# Ranking antibody Fv variants against a Myxococcia TRASH domain protein

The target is a TRASH domain-containing protein from Myxococcia, and the sequence used here may be just one domain of it. The site centres on a loop near its N-terminus, with further contacts toward the C-terminus.

Target sequence: MLYDPICGRKVSAGSSGVICVEYKKRKYYFCSEGCRASFQREAERIRLHELARVGALLSSGKVRWGMA

Starting Fv: VH: EVQLVQSGAEVKKPGSSVKVSCKASGGTIIEYQISWVRQAPGQGLEWMGVIFPVDSDTNYAQKFQGRVTITADESTSTAYMELSSLRSEDTAVYYCARGPRNEIDEDYWGQGTLVTVSS VL: NFMLTQPHSVSESPGKTVTISCTRSSGSIGEYGAQWYQQRPGSAPTTVIYENSNRPSGVPDRFSGSIDSSSNSASLTISGLKTEDEADYYCQSDDYTINIDVFGGGTKLTVL

Here is the predicted structure of the unmutated complex.
């Protein structure tokens, strides 16, 4: 299941109205153009926050390699 | 570490309202869905509603439509649930929960807030 | 909207295996997703399974989740039962297209 990184809504990649943007080799999905536009301004912050969170989970043993 | 800290227990009279707070510490609420779930004594979990703080969009279980209002304040990372026209059957522990925003993210639950409605 | 149906109670002896079912009345439970929560008396619920079969960090691998598409049900299986597993267990699923969540009625697990 995918989530809009701006609002937190679940989205399905195949649904009409769902917008896909690739940023630094990661795909991000949005429920609306408003969320996509907000992502344009916040993309690097969101990417770095997710990378830092994944790194913290891996170092603590909370997430196994390949689960993300 | 993210923690959801809820306001303290309350005793209310029938016909009044209660507003429970849910503050995220060690994290944020803006990019997350925040849900409210209650549990009457000896009963199961009952979903009340959800807010998406980024745009203040809400949806409520039909049972609570018209009596519940869920709000969020981004500046304090706090969500609120207000339940009006209280009845004795509204006596319950009220929980907030922050949902995940990806497949590796954990949900977090608040500690719960007991609301007792008695005359 | 939809309902989730769980047995009211289950019991089993220490060291044995128990399975708790959760049947969704409409919409594919596997596609919408199923979560499982453990709740001990006086405590907030904690997640033991998310997205059908995934375990959060710290949840032992003796807890497992599965989907049966033909019966439109999710199952929580607990092997090697311990007395500390005695708790209430709730399944949860959603309809994200209309932003609703539904909990099952809960199952009381007794470890004899």
């Amino acid at each position: 299941m995918l989530y809009d990184p701006i609002c937190g809504r679940k989205v399905s990649a195949g649904s009409s109205g769902v917008i896909c943007v690739e940023y630094k080799k990661r795909k991000y999905y949005f429920c609306s153009e408003g969320c996509r536009a907000s992502f344009q301004r916040e993309a690097e912050r969101i990417r770095l926050h997710e990378l830092a969170r994944v790194g913290a989970l891996l170092s603590s043993g909370k997430v196994r390699w390949g689960m993300a | 570490e993210v923690q959801l800290v809820q306001s303290g227990a309350e005793v209310k009279k029938p016909g009044s309202s209660v507003k429970v707070s849910c503050k995220a510490s060690g994290g944020t609420i803006i990019e997350y869905q925040i849900s409210w779930v209650r549990q009457a004594p000896g009963q199961g979990l009952e979903w009340m509603g959800v807010i998406f703080p980024v745009d203040s969009d809400t949806n409520y279980a039909q049972k609570f439509q018209g009596r519940v209002t869920i709000t969020a304040d981004e500046s304090t990372s706090t969500a609120y649930m207000e339940l009006s026209s209280l009845r004795s059957e509204d006596t319950a522990v009220y929980y907030c929960a922050r949902g995940p925003r990806n497949e590796i993210d954990e949900d977090y639950w608040g500690q719960g807030t007991l609301v007792t409605v008695s005359s | 909207n939809f309902m989730l149906t769980q047995p009211h109670s289950v019991s089993e002896s220490p060291g044995k295996t128990v399975t708790i079912s959760c049947t969704r009345s409409s919409g594919s439970i596997g596609e919408y997703g199923a979560q499982w929560y453990q709740q001990r008396p006086g405590s907030a619920p904690t997640t033991v399974i998310y997205e059908n079969s995934n375990r959060p960090s710290g949840v032992p691998d003796r807890f497992s989740g599965s989907i049966d598409s033909s019966s439109n049900s999710a199952s929580l299986t607990i092997s090697g039962l311990k007395t500390e597993d005695e708790a209430d267990y709730y399944c949860q699923s959603d309809d994200y297209t209309i932003n609703i969540d539904v909990f099952g009625g809960g199952t009381k697990l007794t470890v004899l």

All structures and binding effects described here are computed, and none is measured. H: and L: mark the binder's heavy and light chains, and unprefixed residues belong to the target. Numbering is sequential along each chain, not by an antibody scheme.

In the starting model, CDR-H1 and CDR-H2 meet the stretch from I6 to R9, CDR-L3 covers M1 and K10, and CDR-H3 reaches both Y3 and the C-terminal region.

## 1. H:I104P, L:E31V and L:E51M

H:I104 in CDR-H3 rests against V54, L57, V63 and A68. L:E31 in CDR-L1 grazes M1, and L:E51 in CDR-L2 hydrogen bonds to Y3.

The combination is predicted to be tolerated, with no gain, so the start remains the running best. The proline has no steady contact, and both new light-chain residues only brush the target. The pose shifts and H:N102 engages Y3, which may offset the losses.

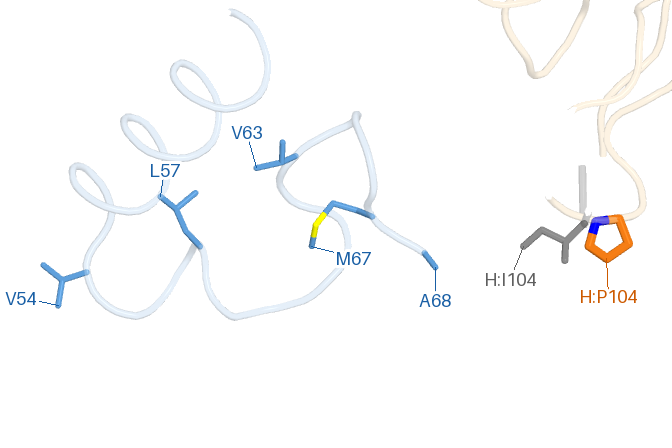
H:I104P, with the old side chain in gray, the new one in orange, and target residues V54, L57, V63, M67 and A68 in blue. Dashes in these pictures mark polar contacts in a single prediction; only those that persist from model to model count as bonds in the text.

## 2. H:E31F, H:I104L and L:Y96F

H:E31 in CDR-H1 touches I6, shares a backbone hydrogen bond with G8 and forms a salt bridge with R45. H:I104 occupies its hydrophobic patch, while L:Y96 in CDR-L3 lies against M1 and K10.

The predicted effect is neutral, and the edits are dropped. H:F31 contacts I6 and R45, H:L104 meets V63, M67 and A68, and L:F96 keeps both partners. New packing may roughly balance the lost polar contacts.

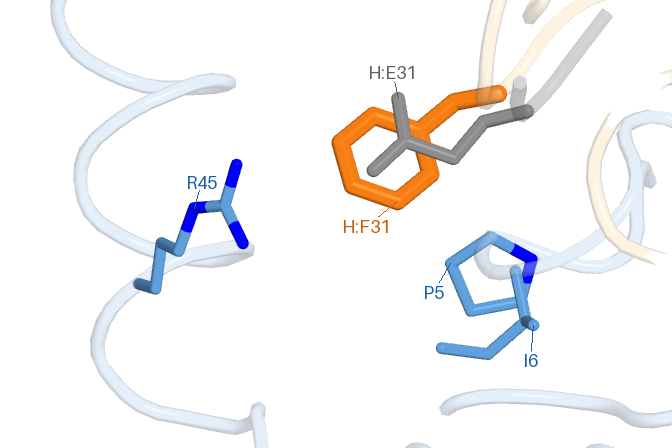
H:E31F beside P5, I6 and R45.

## 3. H:F52A

H:F52 in CDR-H2 leans on R9.

Alanine is predicted to weaken binding, so phenylalanine stays. The variant cannot be placed reliably on the target. A lone methyl group may be too small to support the long arginine side chain.

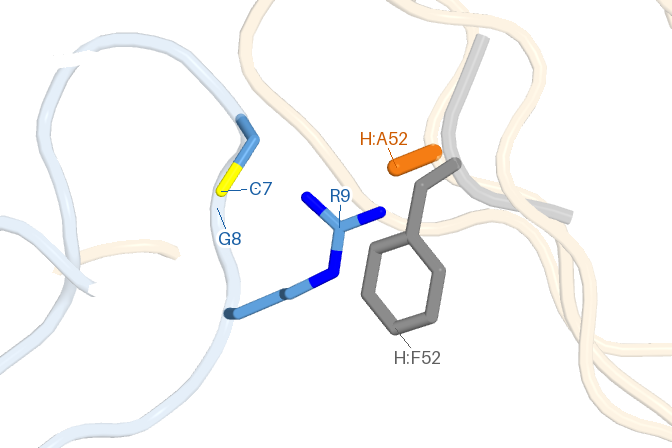
H:F52A near C7, G8 and R9.

## 4. H:V54Y

H:V54, also in CDR-H2, sits against I6 and C7.

This edit is predicted to be advantageous and enters the running best. Tyrosine retains both contacts and adds a hydrogen bond to S38. Its ring probably suits the nonpolar loop surface while carrying a hydroxyl out to the neighbouring helix.

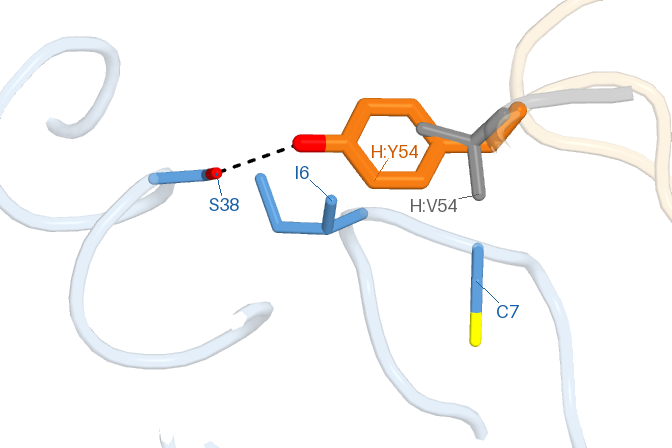
H:V54Y with I6, C7 and S38.

## 5. H:D55A and L:Y96F

H:D55 in CDR-H2 forms a salt bridge with R9, and L:Y96 contacts M1 and K10.

The variant is a poorer predicted binder and is set aside. L:F96 preserves its contacts, whereas H:A55 has no steady partner. The lost charge pair is the likelier cause, though neither edit is tested alone.

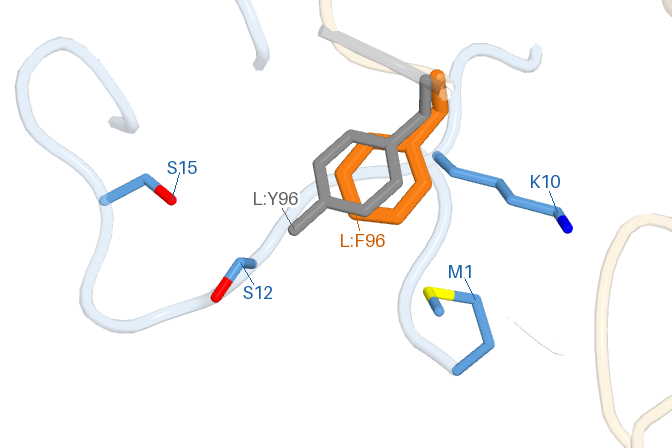
L:Y96F near M1, K10, S12 and S15.

## 6. H:I30Y

H:I30 in CDR-H1 only skims I6.

The edit is predicted to be harmless, but brings no benefit and is not kept. Tyrosine stays just as peripheral, although neighbouring H:E31 gains packing against I6. A larger side chain seems to have little to reach here.

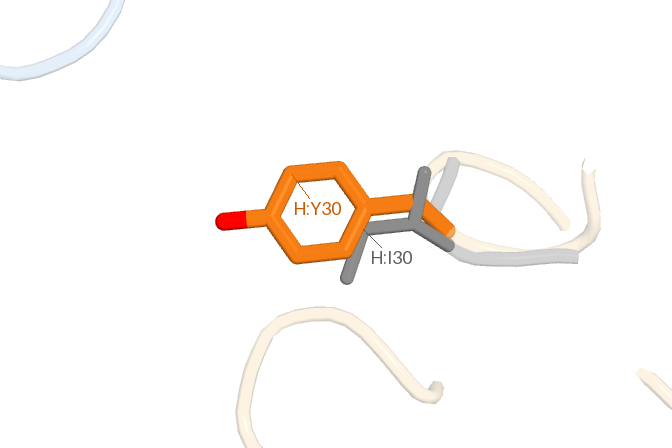
H:I30Y, with no target residue close enough to be drawn.

## 7. H:F52M and H:R101G

In the running best, H:F52 covers G8 and R9. H:R101 in CDR-H3 makes glancing contact with Y3, P5, I46, H49 and E50.

The predicted effect is strongly negative, and both edits are discarded. No reliable pose emerges to explain it. Flexible methionine may support R9 poorly, and glycine may loosen CDR-H3, but their effects cannot be separated.

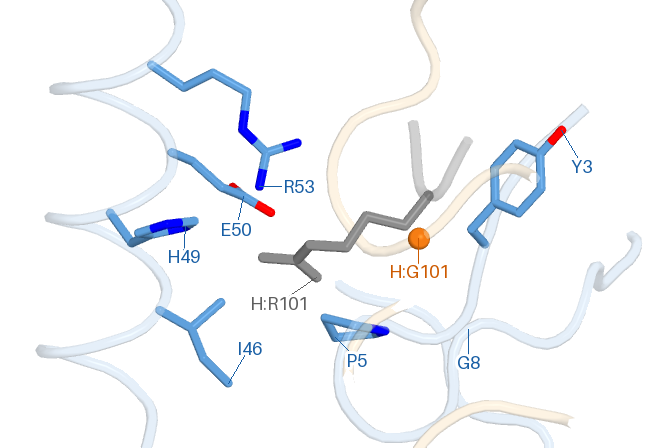
H:R101G laid onto the earlier pose, near Y3, P5, I46, H49 and E50.

## 8. H:P100W and L:Y96L

H:P100 in CDR-H3 lightly touches Y3, while L:Y96 rests on M1 and K10.

Together these edits are predicted to be very damaging, so the running best stands. With the pose uncertain, any explanation is tentative. Tryptophan could crowd the interface or reshape a loop that proline restrains, and leucine lacks tyrosine's flat packing face.

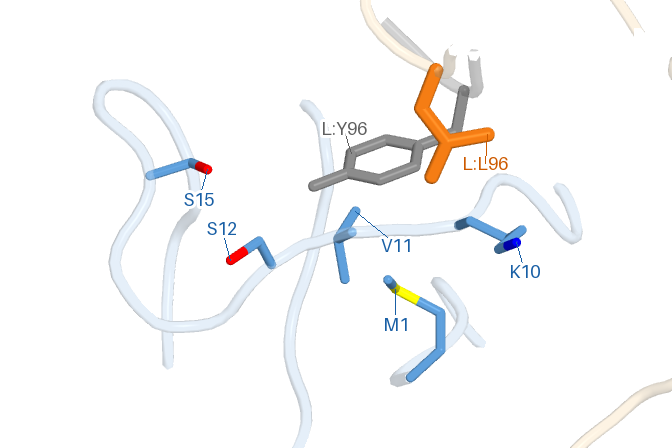
L:Y96L laid onto the earlier pose, near M1, K10, V11, S12 and S15.

## 9. H:Y32F and H:F52T

H:Y32 in CDR-H1 brushes C7 and R53, and H:F52 lies over G8 and R9.

Predicted binding is essentially unchanged, and neither edit is adopted. H:F32 remains marginal, while H:T52 contacts C7 and R9. H:Q33 also gains packing against R9, and H:Y54 against C35. A ring at H:52 thus appears dispensable in this setting, perhaps because branched threonine and its neighbours still support R9.

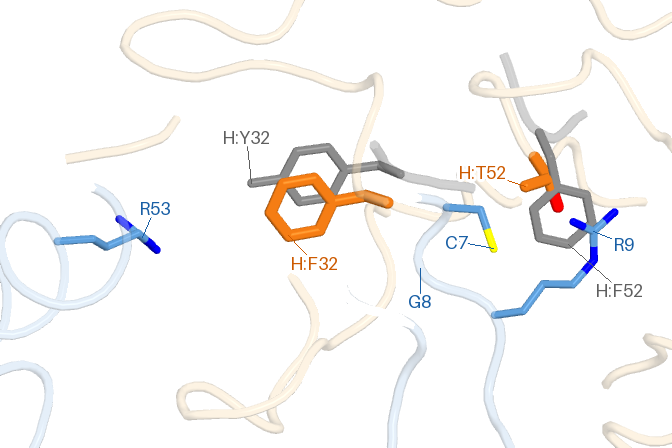
H:F52T and H:Y32F with C7, G8, R9 and R53.

## 10. L:D94I

L:D94 in CDR-L3 lies against K10 and forms a salt bridge with it.

Isoleucine is predicted to be harmful, and aspartate is retained. The variant has no dependable pose, but a nonpolar side chain would plausibly leave the lysine's charge without a partner.

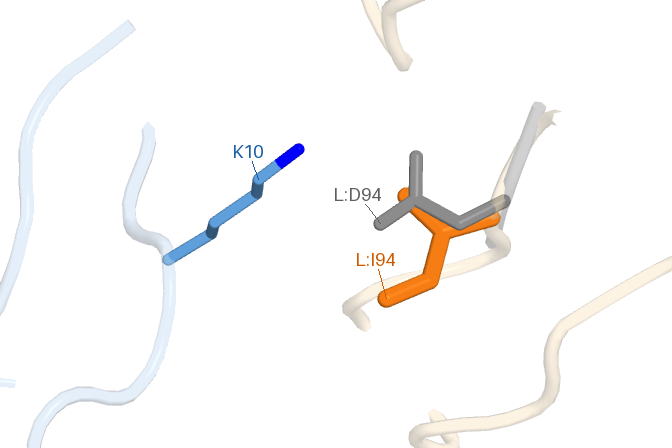
L:D94I beside K10.

## 11. H:E31Y and H:D107T

H:E31 pairs with R45, whereas H:D107 in CDR-H3 has no lasting target contact.

The pair is predicted to strengthen binding, and both edits join the running best. H:Y31 packs against I6 and I46 and hydrogen bonds to E42 and R45. Nearby, H:Y32 gains a hydrogen bond to H49, and H:Y54 gains one to E42 while losing its packing on C7. Tyrosine seems well suited to this mix of nonpolar and charged residues. H:T107 still has no steady contact, but an indirect contribution remains possible.

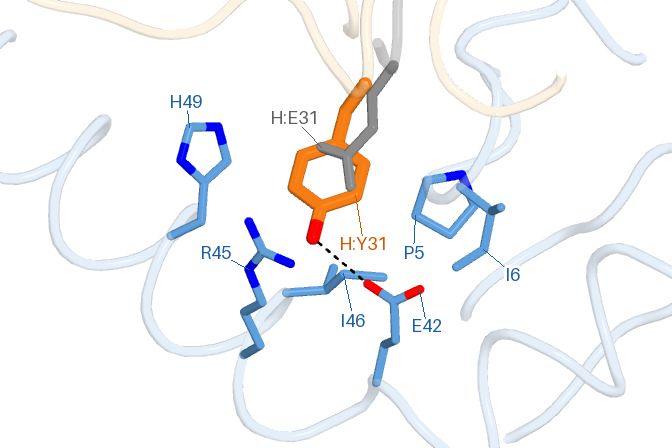
H:E31Y among I6, E42, R45, I46 and H49.

## 12. H:F52Y, L:S57K and L:D94S

H:F52 contacts R9, L:S57 in CDR-L2 touches K62, and L:D94 pairs with K10.

This time the predicted effect is negative, and nothing carries forward. H:Y52 covers G8 and R9, and L:K57 meets G61 and K62. L:S94 replaces the salt bridge with a hydrogen bond, and L:Y32 loses its backbone hydrogen bond to K10. A looser hold on K10 would agree with trial 10, though putting lysine beside K62 may also cost something.

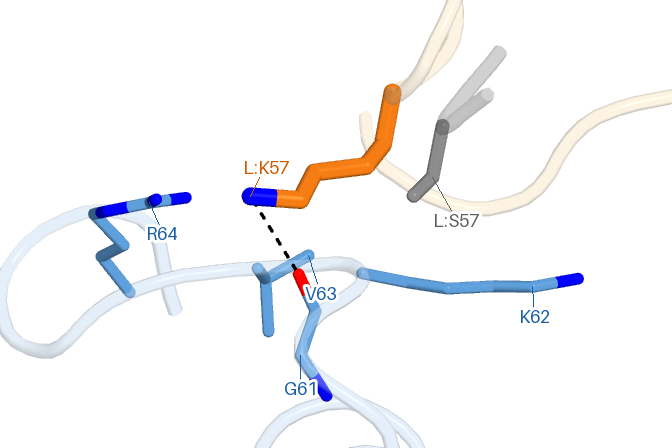
L:S57K beside G61, K62, V63 and R64.

## 13. H:Y31R, H:R101G and H:I104D

H:Y31 engages I6, E42, R45 and I46. H:R101 now contacts P5 and pairs with E50, but sits near the like charge of R53. H:I104 rests on L57 and V63.

The result is a better predicted binder and becomes the running best with all three edits. In a shifted pose, H:R31 packs against I6 and hydrogen bonds to its backbone, H:G101 grazes Y3, and H:D104 has no steady partner. H:N102 gains P5, and H:Y54 regains C7.

Many contacts disappear, so contacts alone do not explain the gain. Relief of repulsion near R53, or a better-seated CDR-H3, may contribute. The presence of H:R101G both here and in trial 7 shows the risk of judging an edit from one combination.

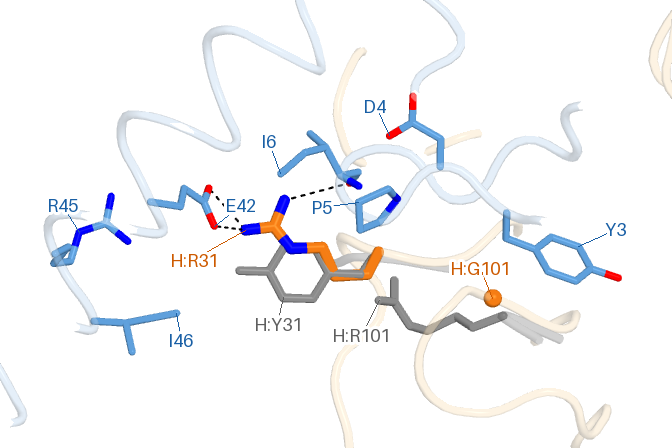
H:Y31R and H:R101G with Y3, P5, I6, E42, R45 and I46.

## 14. H:D57P, H:N102Y and L:E51D

H:D57 in CDR-H2 forms a salt bridge with R9, H:N102 in CDR-H3 lies against Y3 and P5, and L:E51 hydrogen bonds to Y3.

These edits are predicted to be damaging and are left out. H:Y102 reaches P5, Y28 and I46, but H:P57 only skims R9, and the shorter L:D51 loses the bond to Y3. H:E103 also switches its salt bridge from R26 to R45. The losses at R9 and Y3 probably outweigh the new packing.

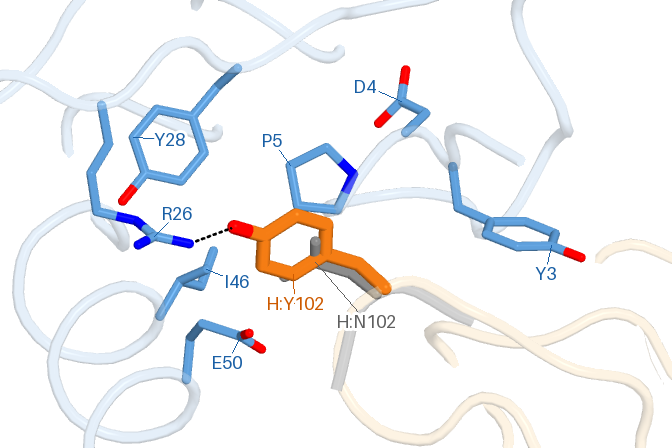
H:N102Y near Y3, P5, R26, Y28 and I46, with the old binder laid onto the new pose.

## 15. H:Y54T

H:Y54 covers I6 and C7 and hydrogen bonds to S38.

Threonine is predicted to weaken binding, so tyrosine stays. H:T54 keeps the packing and bonds to the I6 backbone, but the S38 bond is gone. So are H:R31's hydrogen bond to I6 and H:E103's salt bridge to R26. Taken with valine in trial 4, this suggests that reach matters more than simply having a hydroxyl.

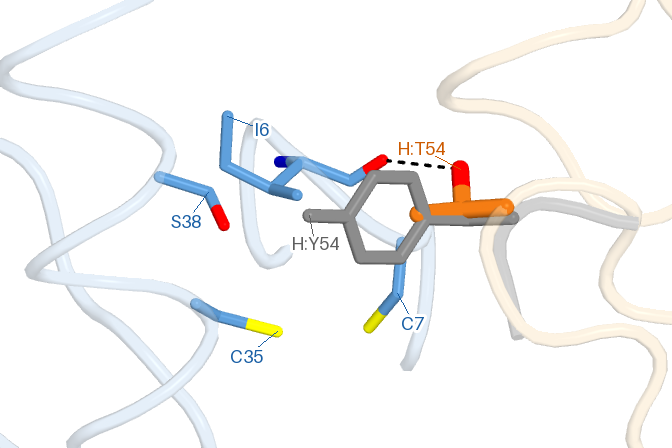
H:Y54T with I6, C7, C35 and S38.

## The overall best design

The trial 13 variant ranks highest and is a far better predicted binder than the start. It carries H:E31R, H:V54Y, H:R101G, H:I104D and H:D107T, and its interface is modelled with confidence.

Final Fv: VH: EVQLVQSGAEVKKPGSSVKVSCKASGGTIIRYQISWVRQAPGQGLEWMGVIFPYDSDTNYAQKFQGRVTITADESTSTAYMELSSLRSEDTAVYYCARGPGNEDDETYWGQGTLVTVSS VL: NFMLTQPHSVSESPGKTVTISCTRSSGSIGEYGAQWYQQRPGSAPTTVIYENSNRPSGVPDRFSGSIDSSSNSASLTISGLKTEDEADYYCQSDDYTINIDVFGGGTKLTVL

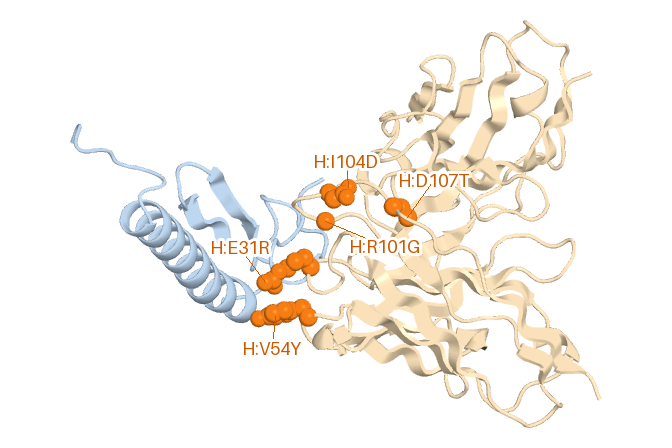
The final complex, with the target in pale blue, the binder in pale orange, and side chains that differ from the start as orange spheres.

## What this target wants from a binder

The predictions favor a binder centred on the N-terminal loop, with acidic partners for its basic residues: H:D55 and H:D57 for R9, and L:D94 for K10. Packing accompanies both charge pairings, with L:Y96 against M1 and K10 and H:F52 against R9, although threonine at H:52 is tolerated alongside H:Y32F.

At H:54 they favor tyrosine, which spans I6, C7 and S38. Tyrosine and arginine at H:31 each contact I6 within favored combinations. H:P100, H:N102 and L:E51 surround Y3 in the best model, while a hydrophobic side chain at H:104 appears optional.

The predictions argue against alanine at H:52, short side chains at H:54, and removing the acids that face R9 and K10. The largest predicted penalties come from H:F52M with H:R101G and from H:P100W with L:Y96L, so those warnings apply to the pairs.